# Interface changes in a minibinder against a Maritalea ACT domain-containing protein

Target sequence: MTSSNAKTDITDLLKHMDPQLDVQRYAFATVDPYVAASLDVVPTMSFIENEGVTLILPEEDAIKANIAHEFICQKITLQVHSALEAVGFMAAISNKLLDVGVPCNVVAGFYHDHLFIPVDKVETAMAALKELAG

Starting binder, 83 residues: RPMTTAERLRQLLDQLVSLYRADAPADRINKVRRGLVFVAAELEPGETVSLEAERPDGSVVRREFRGDEDPEAAVDAIPRRRR

Co-folded model of the target and the binder:
Amino acid sequence: MTSSNAKTDITDLLKHMDPQLDVQRYAFATVDPYVAASLDVVPTMSFIENEGVTLILPEEDAIKANIAHEFICQKITLQVHSALEAVGFMAAISNKLLDVGVPCNVVAGFYHDHLFIPVDKVETAMAALKELAG
Amino acid sequence: RPMTTAERLRQLLDQLVSLYRADAPADRINKVRRGLVFVAAELEPGETVSLEAERPDGSVVRREFRGDEDPEAAVDAIPRRRR
């Protein structure tokens, strides 16, 4: 039985990724660990760094919690299940978005990859991703 | 660059003021108060940090943290609500 090459597997992932845009606005923040521990909502993402705790959360939640925040963005979820060990899938997406001048912040979730895209670039990002999917 | 002690105190004070205004549960308030005490304890003797925190209603809380001061007393002096 002949295994498929990695490029063929990536093509199938790209073809079926079905990017879905979330209309919710998100923001990035960095906070003291005690601030992060005090939140009454679970942030969309938290990541402990030496400089502080990085958060991604809905913009309105950052405002309500009085958290300084930046990089107002929307989330595009790739509906295909991510393979945490997959090679090349996110590289292809990142390269495509680079070609159209769109910055991209990726969260590799357990089930899906999520892209956080500046609100003014979201239409361009969605068009590029749909083109990449063929 | 890591946040400075002053920046950490500013973030924590802003959060405490916001939680007091919201009448938040004590366990959330206590986490922020503990953070304030911990960070204030890192001040050197003779070091002073003066901060202003703006409440959502536009009023200002002004606090000074000193390395020569008991940090718990300093945090306890922060009023729960506007006088």

The site comprised the target's strand residues Thr30 and Val31, the partly helical stretch from Asp32 to Asp40, and nearby Asn50, Glu51 and Ala65 to Ile67. The binder faced it mainly with two helices. All structures and outcomes here came from a prediction model, and real binding may differ.

## L12F + R28L

This variant was predicted to diminish binding sharply, and it had no reliable pose. In the binder's first helix, Leu12 had packed against target Asp32 and Val35, where a phenyl ring may have been too bulky. In the second helix, Arg28 had formed a salt bridge with target Asp40 and a hydrogen bond to the Ser38 backbone. Leucine could supply neither.

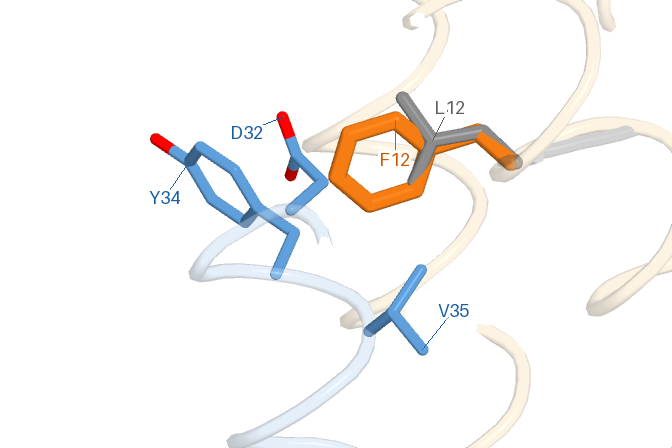
L12F on the earlier pose near target Asp32, Tyr34 and Val35, with the old side chain gray, the new one orange and target residues blue. The close-ups each come from a single predicted structure, whose polar contacts are dashed; the discussion ignores those that don't recur across predictions.

## P2L + K31Q

Predicted affinity was lower, with the binder's placement uncertain. Binder Pro2, in the N-terminal loop, had only grazed target Glu51. Lys31, in the second helix, had lain against target Ala37 and Ser38 and hydrogen-bonded to the Ala37 backbone. The shorter, neutral glutamine may have fitted less well, although losing proline's rigidity could also have mattered.

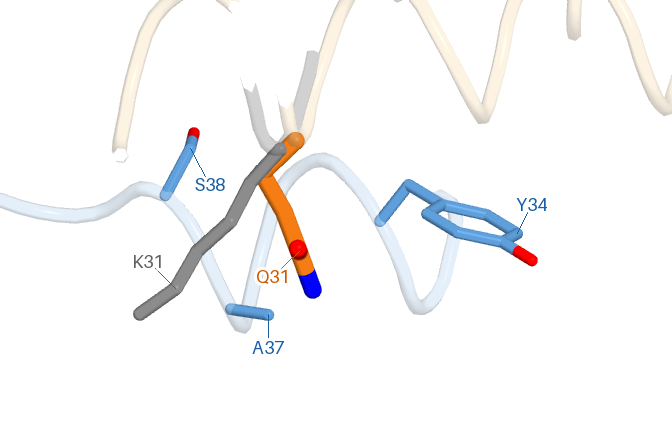
K31Q beside target Tyr34, Ala37 and Ser38.

## M3V + Q11Y

The pair was predicted to diminish binding greatly and gave no dependable pose. The binder's loop residue Met3 had rested on target Val31 and Asp32. Gln11, in the first helix, had packed on target Val31 and hydrogen-bonded to the backbone of Thr30 and Asp32. A rigid tyrosine ring probably could not reproduce that amide's close fit to the main chain.

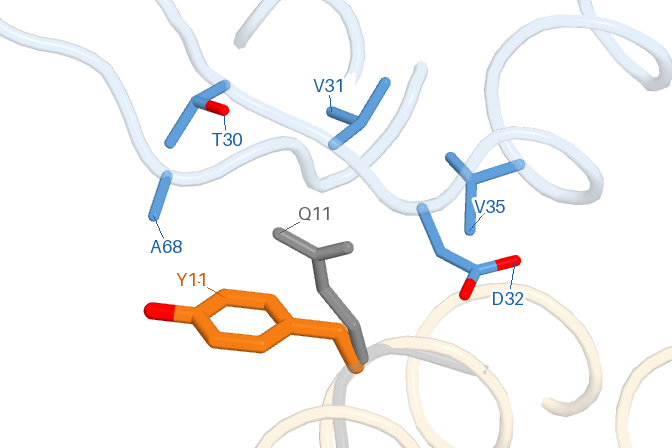
Q11Y laid onto the earlier pose, with target Thr30, Val31, Asp32, Val35 and Ala68.

## P2G + R8E

Predicted affinity fell steeply, and no trustworthy pose emerged. Arg8, in the binder's first helix, had formed a salt bridge with target Asp32, so glutamate probably turned attraction into repulsion. Glycine may also have loosened the binder's loop near target Glu51.

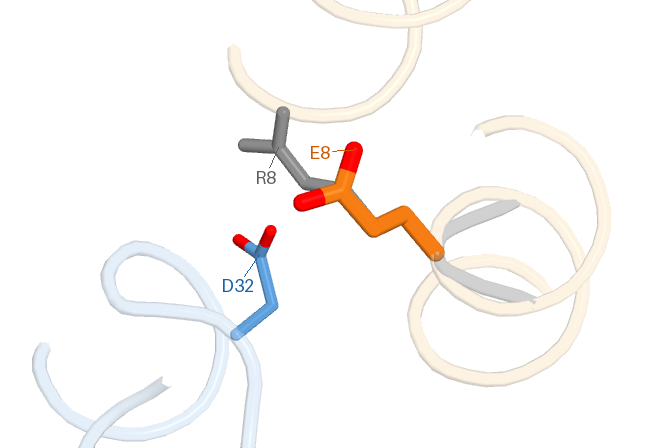
R8E laid onto the earlier pose beside target Asp32.

## M3A + S18T

These changes were predicted to boost binding, and the variant became the working design. In the binder's first helix, Ser18 had barely reached target Asn66, whereas Thr18 packed on it and formed a hydrogen bond. Threonine's extra methyl group may have added surface and oriented the hydroxyl. Binder Ala3 gave up methionine's packing on target Val31 and Asp32 and only brushed Glu51, while binder Gln11 gained contact with target Val35. Neither change was tested alone.

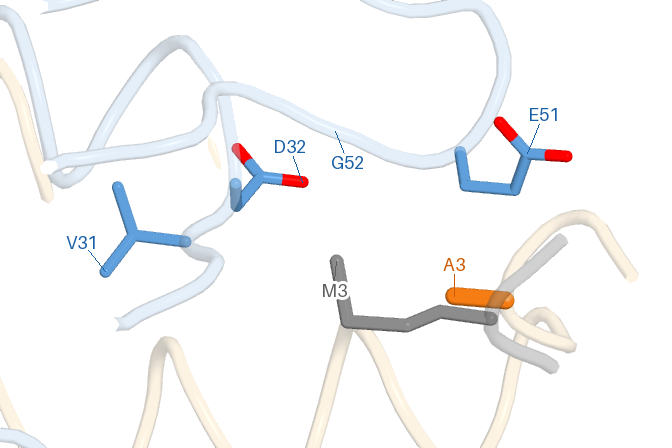
M3A with target Val31, Asp32, Glu51 and Gly52.

## D14S + K31F

Predicted affinity was far below that of the working design, and the pose was unresolved. Asp14, in the binder's first helix, had made only marginal contact with target Asn66. Phenylalanine at binder position 31 could not make lysine's hydrogen bond to target Ala37, and its ring may have been too large for the surface at Ala37 and Ser38.

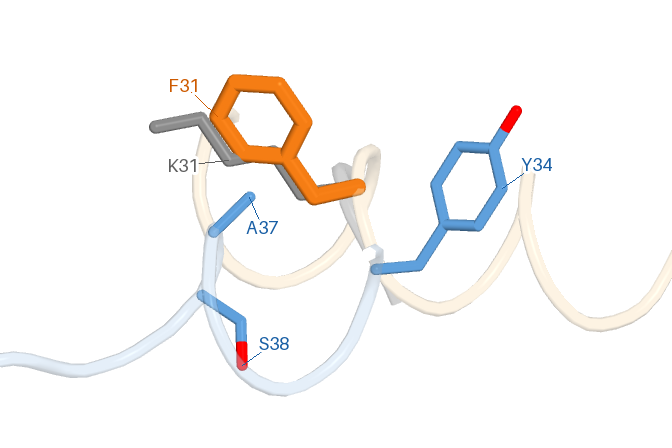
K31F beside target Tyr34, Ala37 and Ser38.

## R8N + Q15M

Together these were predicted to diminish binding severely, leaving no credible pose. Asparagine lacked the charge and reach that had paired binder Arg8 with target Asp32. Gln15, in the binder's first helix, had packed on target Val35 and hydrogen-bonded to the backbone of Ala65 and Asn66. Methionine had a similar length but no amide for those bonds.

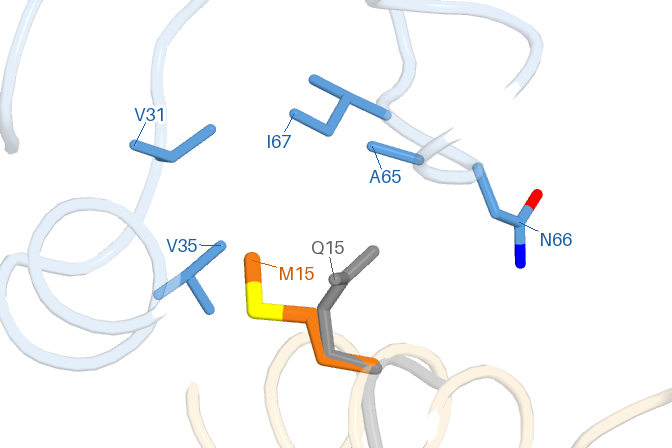
Q15M laid onto the earlier pose, with target Val31, Val35, Ala65, Asn66 and Ile67.

## R1Q + Q15M

Predicted affinity was much lower, again without a settled pose. Binder Arg8 was intact this time, and the terminal Arg1 had only skimmed target Glu51. The recurrence suggested that the amide of binder Gln15 mattered and that hydrophobic packing on target Val35 could not replace it.

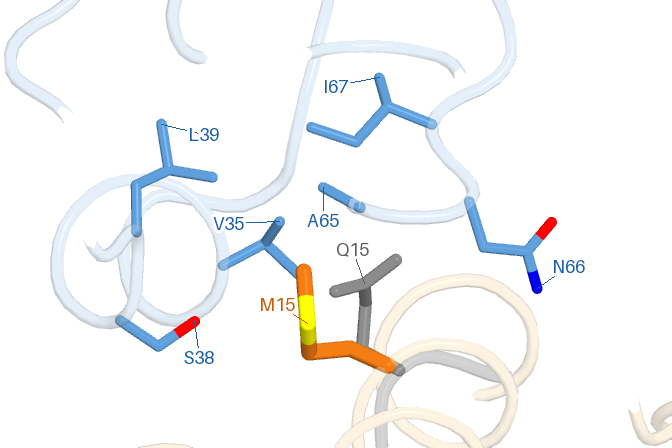
Q15M with target Val35, Ser38, Leu39, Ala65, Asn66 and Ile67.

## R8M + G35Y

A large drop in binding was predicted, and the binder could not be placed with confidence. Methionine kept much of binder Arg8's length but had no charge to offer target Asp32. Gly35, in the binder's second helix, had just touched target Tyr34, so a tyrosine there may have crowded the target's ring.

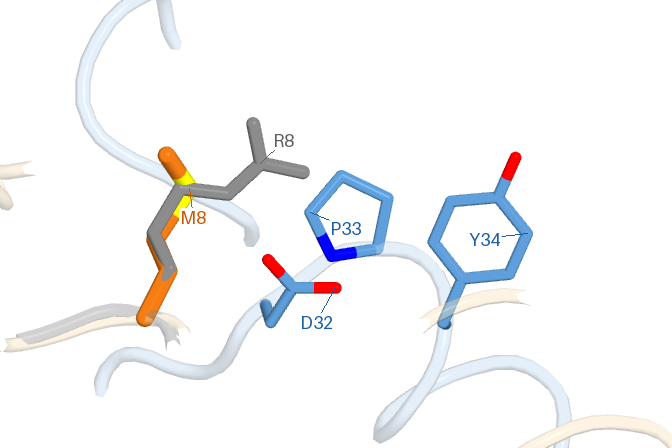
R8M laid onto the earlier pose, with target Asp32, Pro33 and Tyr34.

## R28P + K31R

This combination was predicted to diminish binding markedly and yielded no reliable pose. Proline removed the side chain linking binder position 28 to target Ser38 and Asp40, and it may have distorted the second helix. Arginine preserved the charge at binder position 31, near target Ala37, but its own effect could not be separated.

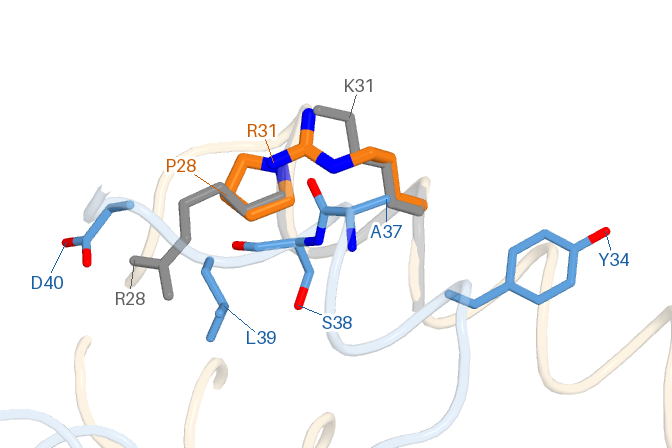
K31R and R28P laid onto the earlier pose, with target Tyr34 and Ala37 to Asp40.

## L12H + F38M

Predicted affinity was far lower, and the pose was uncertain. Histidine put a polar ring where binder Leu12 had met target Asp32 and Val35, probably a poor match for the nonpolar valine. In the binder's second helix, flexible methionine replaced Phe38, which had packed against target Tyr34.

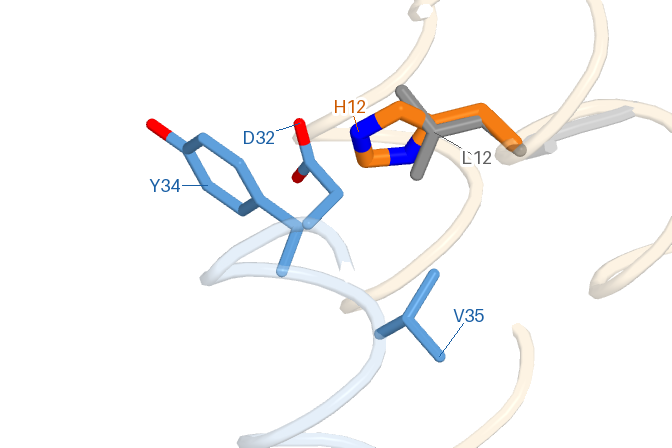
L12H laid onto the earlier pose, with target Asp32, Tyr34 and Val35.

## R1T + K31I

The variant was predicted to diminish binding, and it adopted a different pose. Binder Thr1 made no consistent contact, where arginine had brushed target Glu51. Binder Ile31 lacked lysine's hydrogen bond to target Ala37 and its contact with Ser38, and packed instead on Ala36, Ala37 and Ile48. Those hydrophobic contacts belonged to the altered pose, so they said little about fit at the original site.

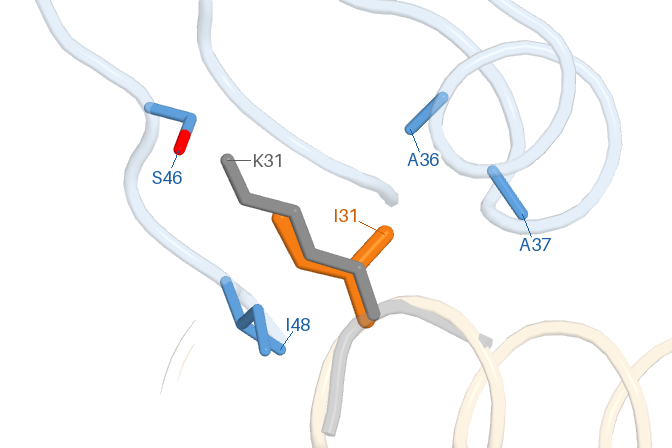
K31I with the old binder laid onto the new pose, beside target Ala36, Ala37, Ser46 and Ile48.

## T18D + R28V

Predicted affinity dropped a long way, with no dependable pose. Aspartate removed the hydroxyl and methyl groups that binder Thr18 had presented to target Asn66. Valine at binder position 28 was short and uncharged, and could neither pair with target Asp40 nor bond to the Ser38 backbone.

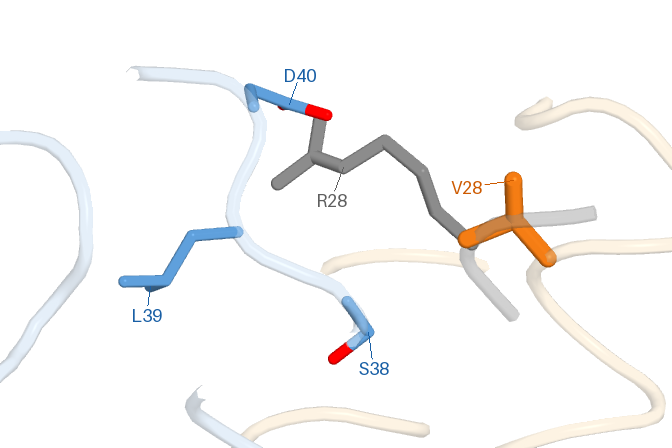
R28V beside target Ser38, Leu39 and Asp40.

## Q11K + L12S

These neighboring changes were predicted to diminish binding strongly, and no clear pose remained. Lysine replaced the amide through which binder Gln11 had engaged the backbone of target Thr30 and Asp32. Serine stripped most of the packing surface from binder Leu12. Both residues had touched target Val35, which probably lost much of its cover.

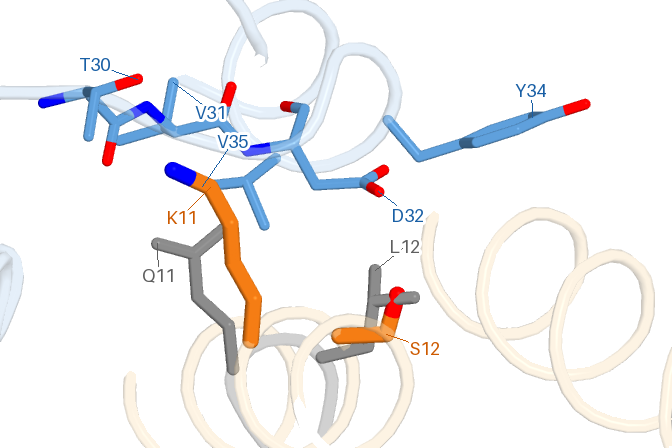
Q11K and L12S laid onto the earlier pose, with target Thr30, Val31, Asp32, Tyr34 and Val35.

## Q15V + R28V

Here the predicted affinity was much lower and the placement unreliable. Each binder helix lost a long polar side chain: Gln15 had bonded to the backbone of target Ala65 and Asn66, and Arg28 to Ser38 and Asp40. Valine could make none of these bonds and is also a weaker helix former.

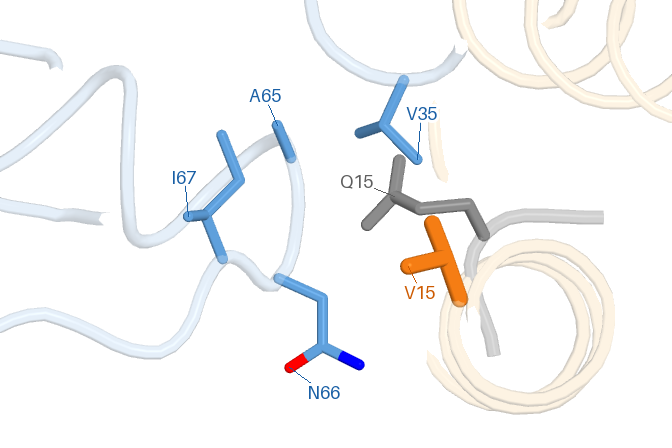
Q15V with target Val35, Ala65, Asn66 and Ile67.

## D14Q + V32I

Predicted affinity was higher, and both changes joined the working design. In the binder's second helix, Val32 had barely reached target Ser38, while the longer Ile32 packed on both Val35 and Ser38, plausibly filling a gap. Binder Gln14 only grazed target Asn66, as aspartate had. Contacts thus pointed to the isoleucine, although removing a negative charge near an acidic target may also have helped.

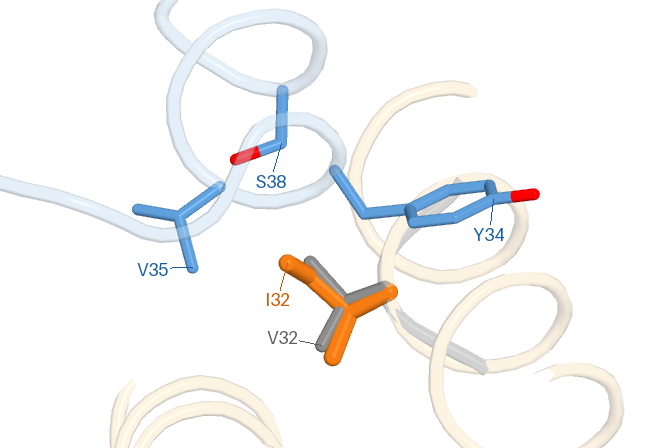
V32I with target Tyr34, Val35 and Ser38.

## A3T + Q11E

This variant was predicted to diminish binding, although binder Thr3 gained a hydrogen bond to the backbone of target Glu51. Binder Glu11 kept glutamine's packing on target Val31 and Val35 and a bond to the Asp32 backbone, but lost the bond to Thr30. A negative charge close to target Asp32 was a plausible cause of the decline.

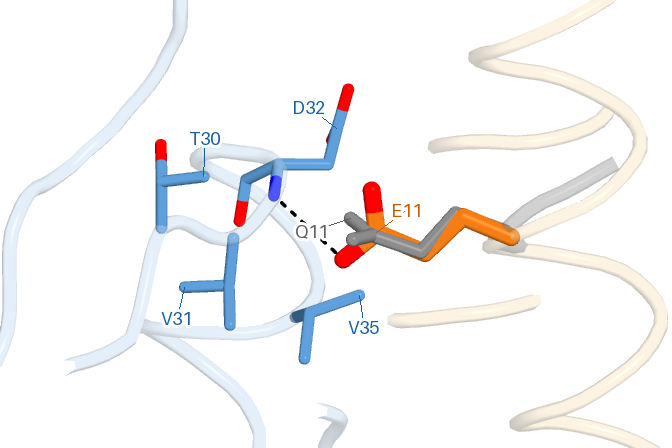
Q11E with target Thr30, Val31, Asp32 and Val35.

## K31V + F38V

The two valines were predicted to boost binding and were carried forward. Binder Val31 gave up lysine's hydrogen bond to target Ala37, but kept the packing on Ala37 and Ser38 and added Tyr34. Binder Val38 still packed on target Tyr34, and binder Arg34 now did too. Compact side chains may have let the helix settle around that ring, though neither valine could be credited alone.

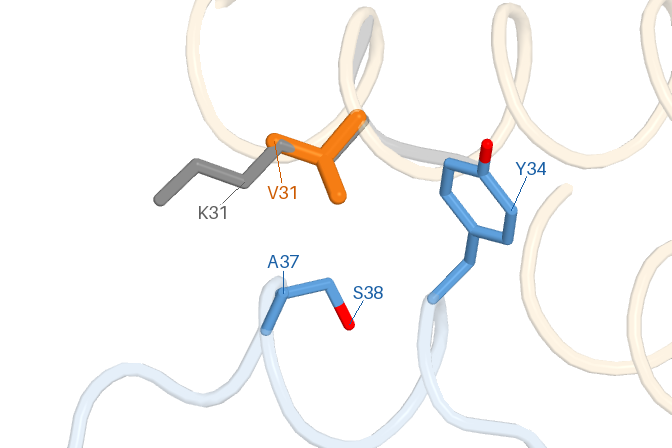
K31V beside target Tyr34, Ala37 and Ser38.

## The resulting design

The best design carried M3A + D14Q + S18T + K31V + V32I + F38V. Its predicted affinity was far higher than that of the starting binder, and its interface was modelled with confidence. Binder Gln11 bonded to the backbone of target Asp32 but no longer to Thr30, suggesting that the Thr30 bond was dispensable. The backbone of binder Arg1 hydrogen-bonded to target Glu51.

Final sequence: RPATTAERLRQLLQQLVTLYRADAPADRINVIRRGLVVVAAELEPGETVSLEAERPDGSVVRREFRGDEDPEAAVDAIPRRRR

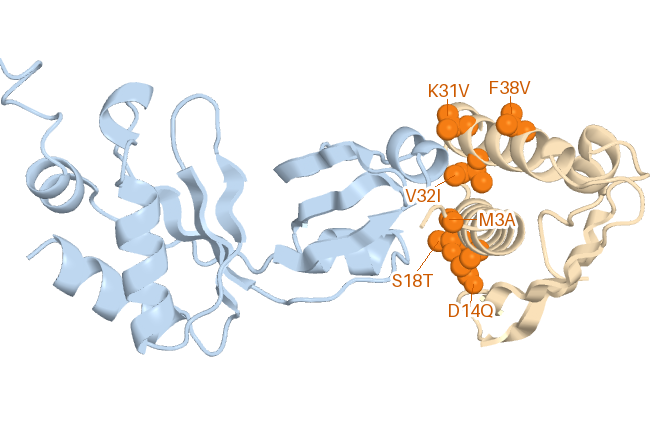
The whole final complex, with the target pale blue, the binder pale orange and side chains that differ from the start as orange spheres.

## What the predictions favored at this site

The predictions favored a nonpolar center flanked by polar anchors, although paired changes left every single-position preference an inference. Binder Arg8 and Arg28 supplied long, positive side chains for target Asp32 and Asp40. Gln11 and Gln15 offered neutral amides to the target backbone while covering Val35, and Leu12 provided moderate aliphatic bulk beside target Asp32. Every variant that replaced one of these residues had lower predicted affinity.

The gains came with threonine at binder position 18 against target Asn66, isoleucine at 32 against target Val35 and Ser38, and valines at 31 and 38 around target Tyr34. Hydrophobicity alone was not enough at binder position 31, since variants with phenylalanine or isoleucine there fared worse. The predictions argued against acidic residues at binder positions 8, 11 and 18, new aromatic rings at 11, 12, 31 and 35, and trading the arginine or glutamine anchors for nonpolar side chains.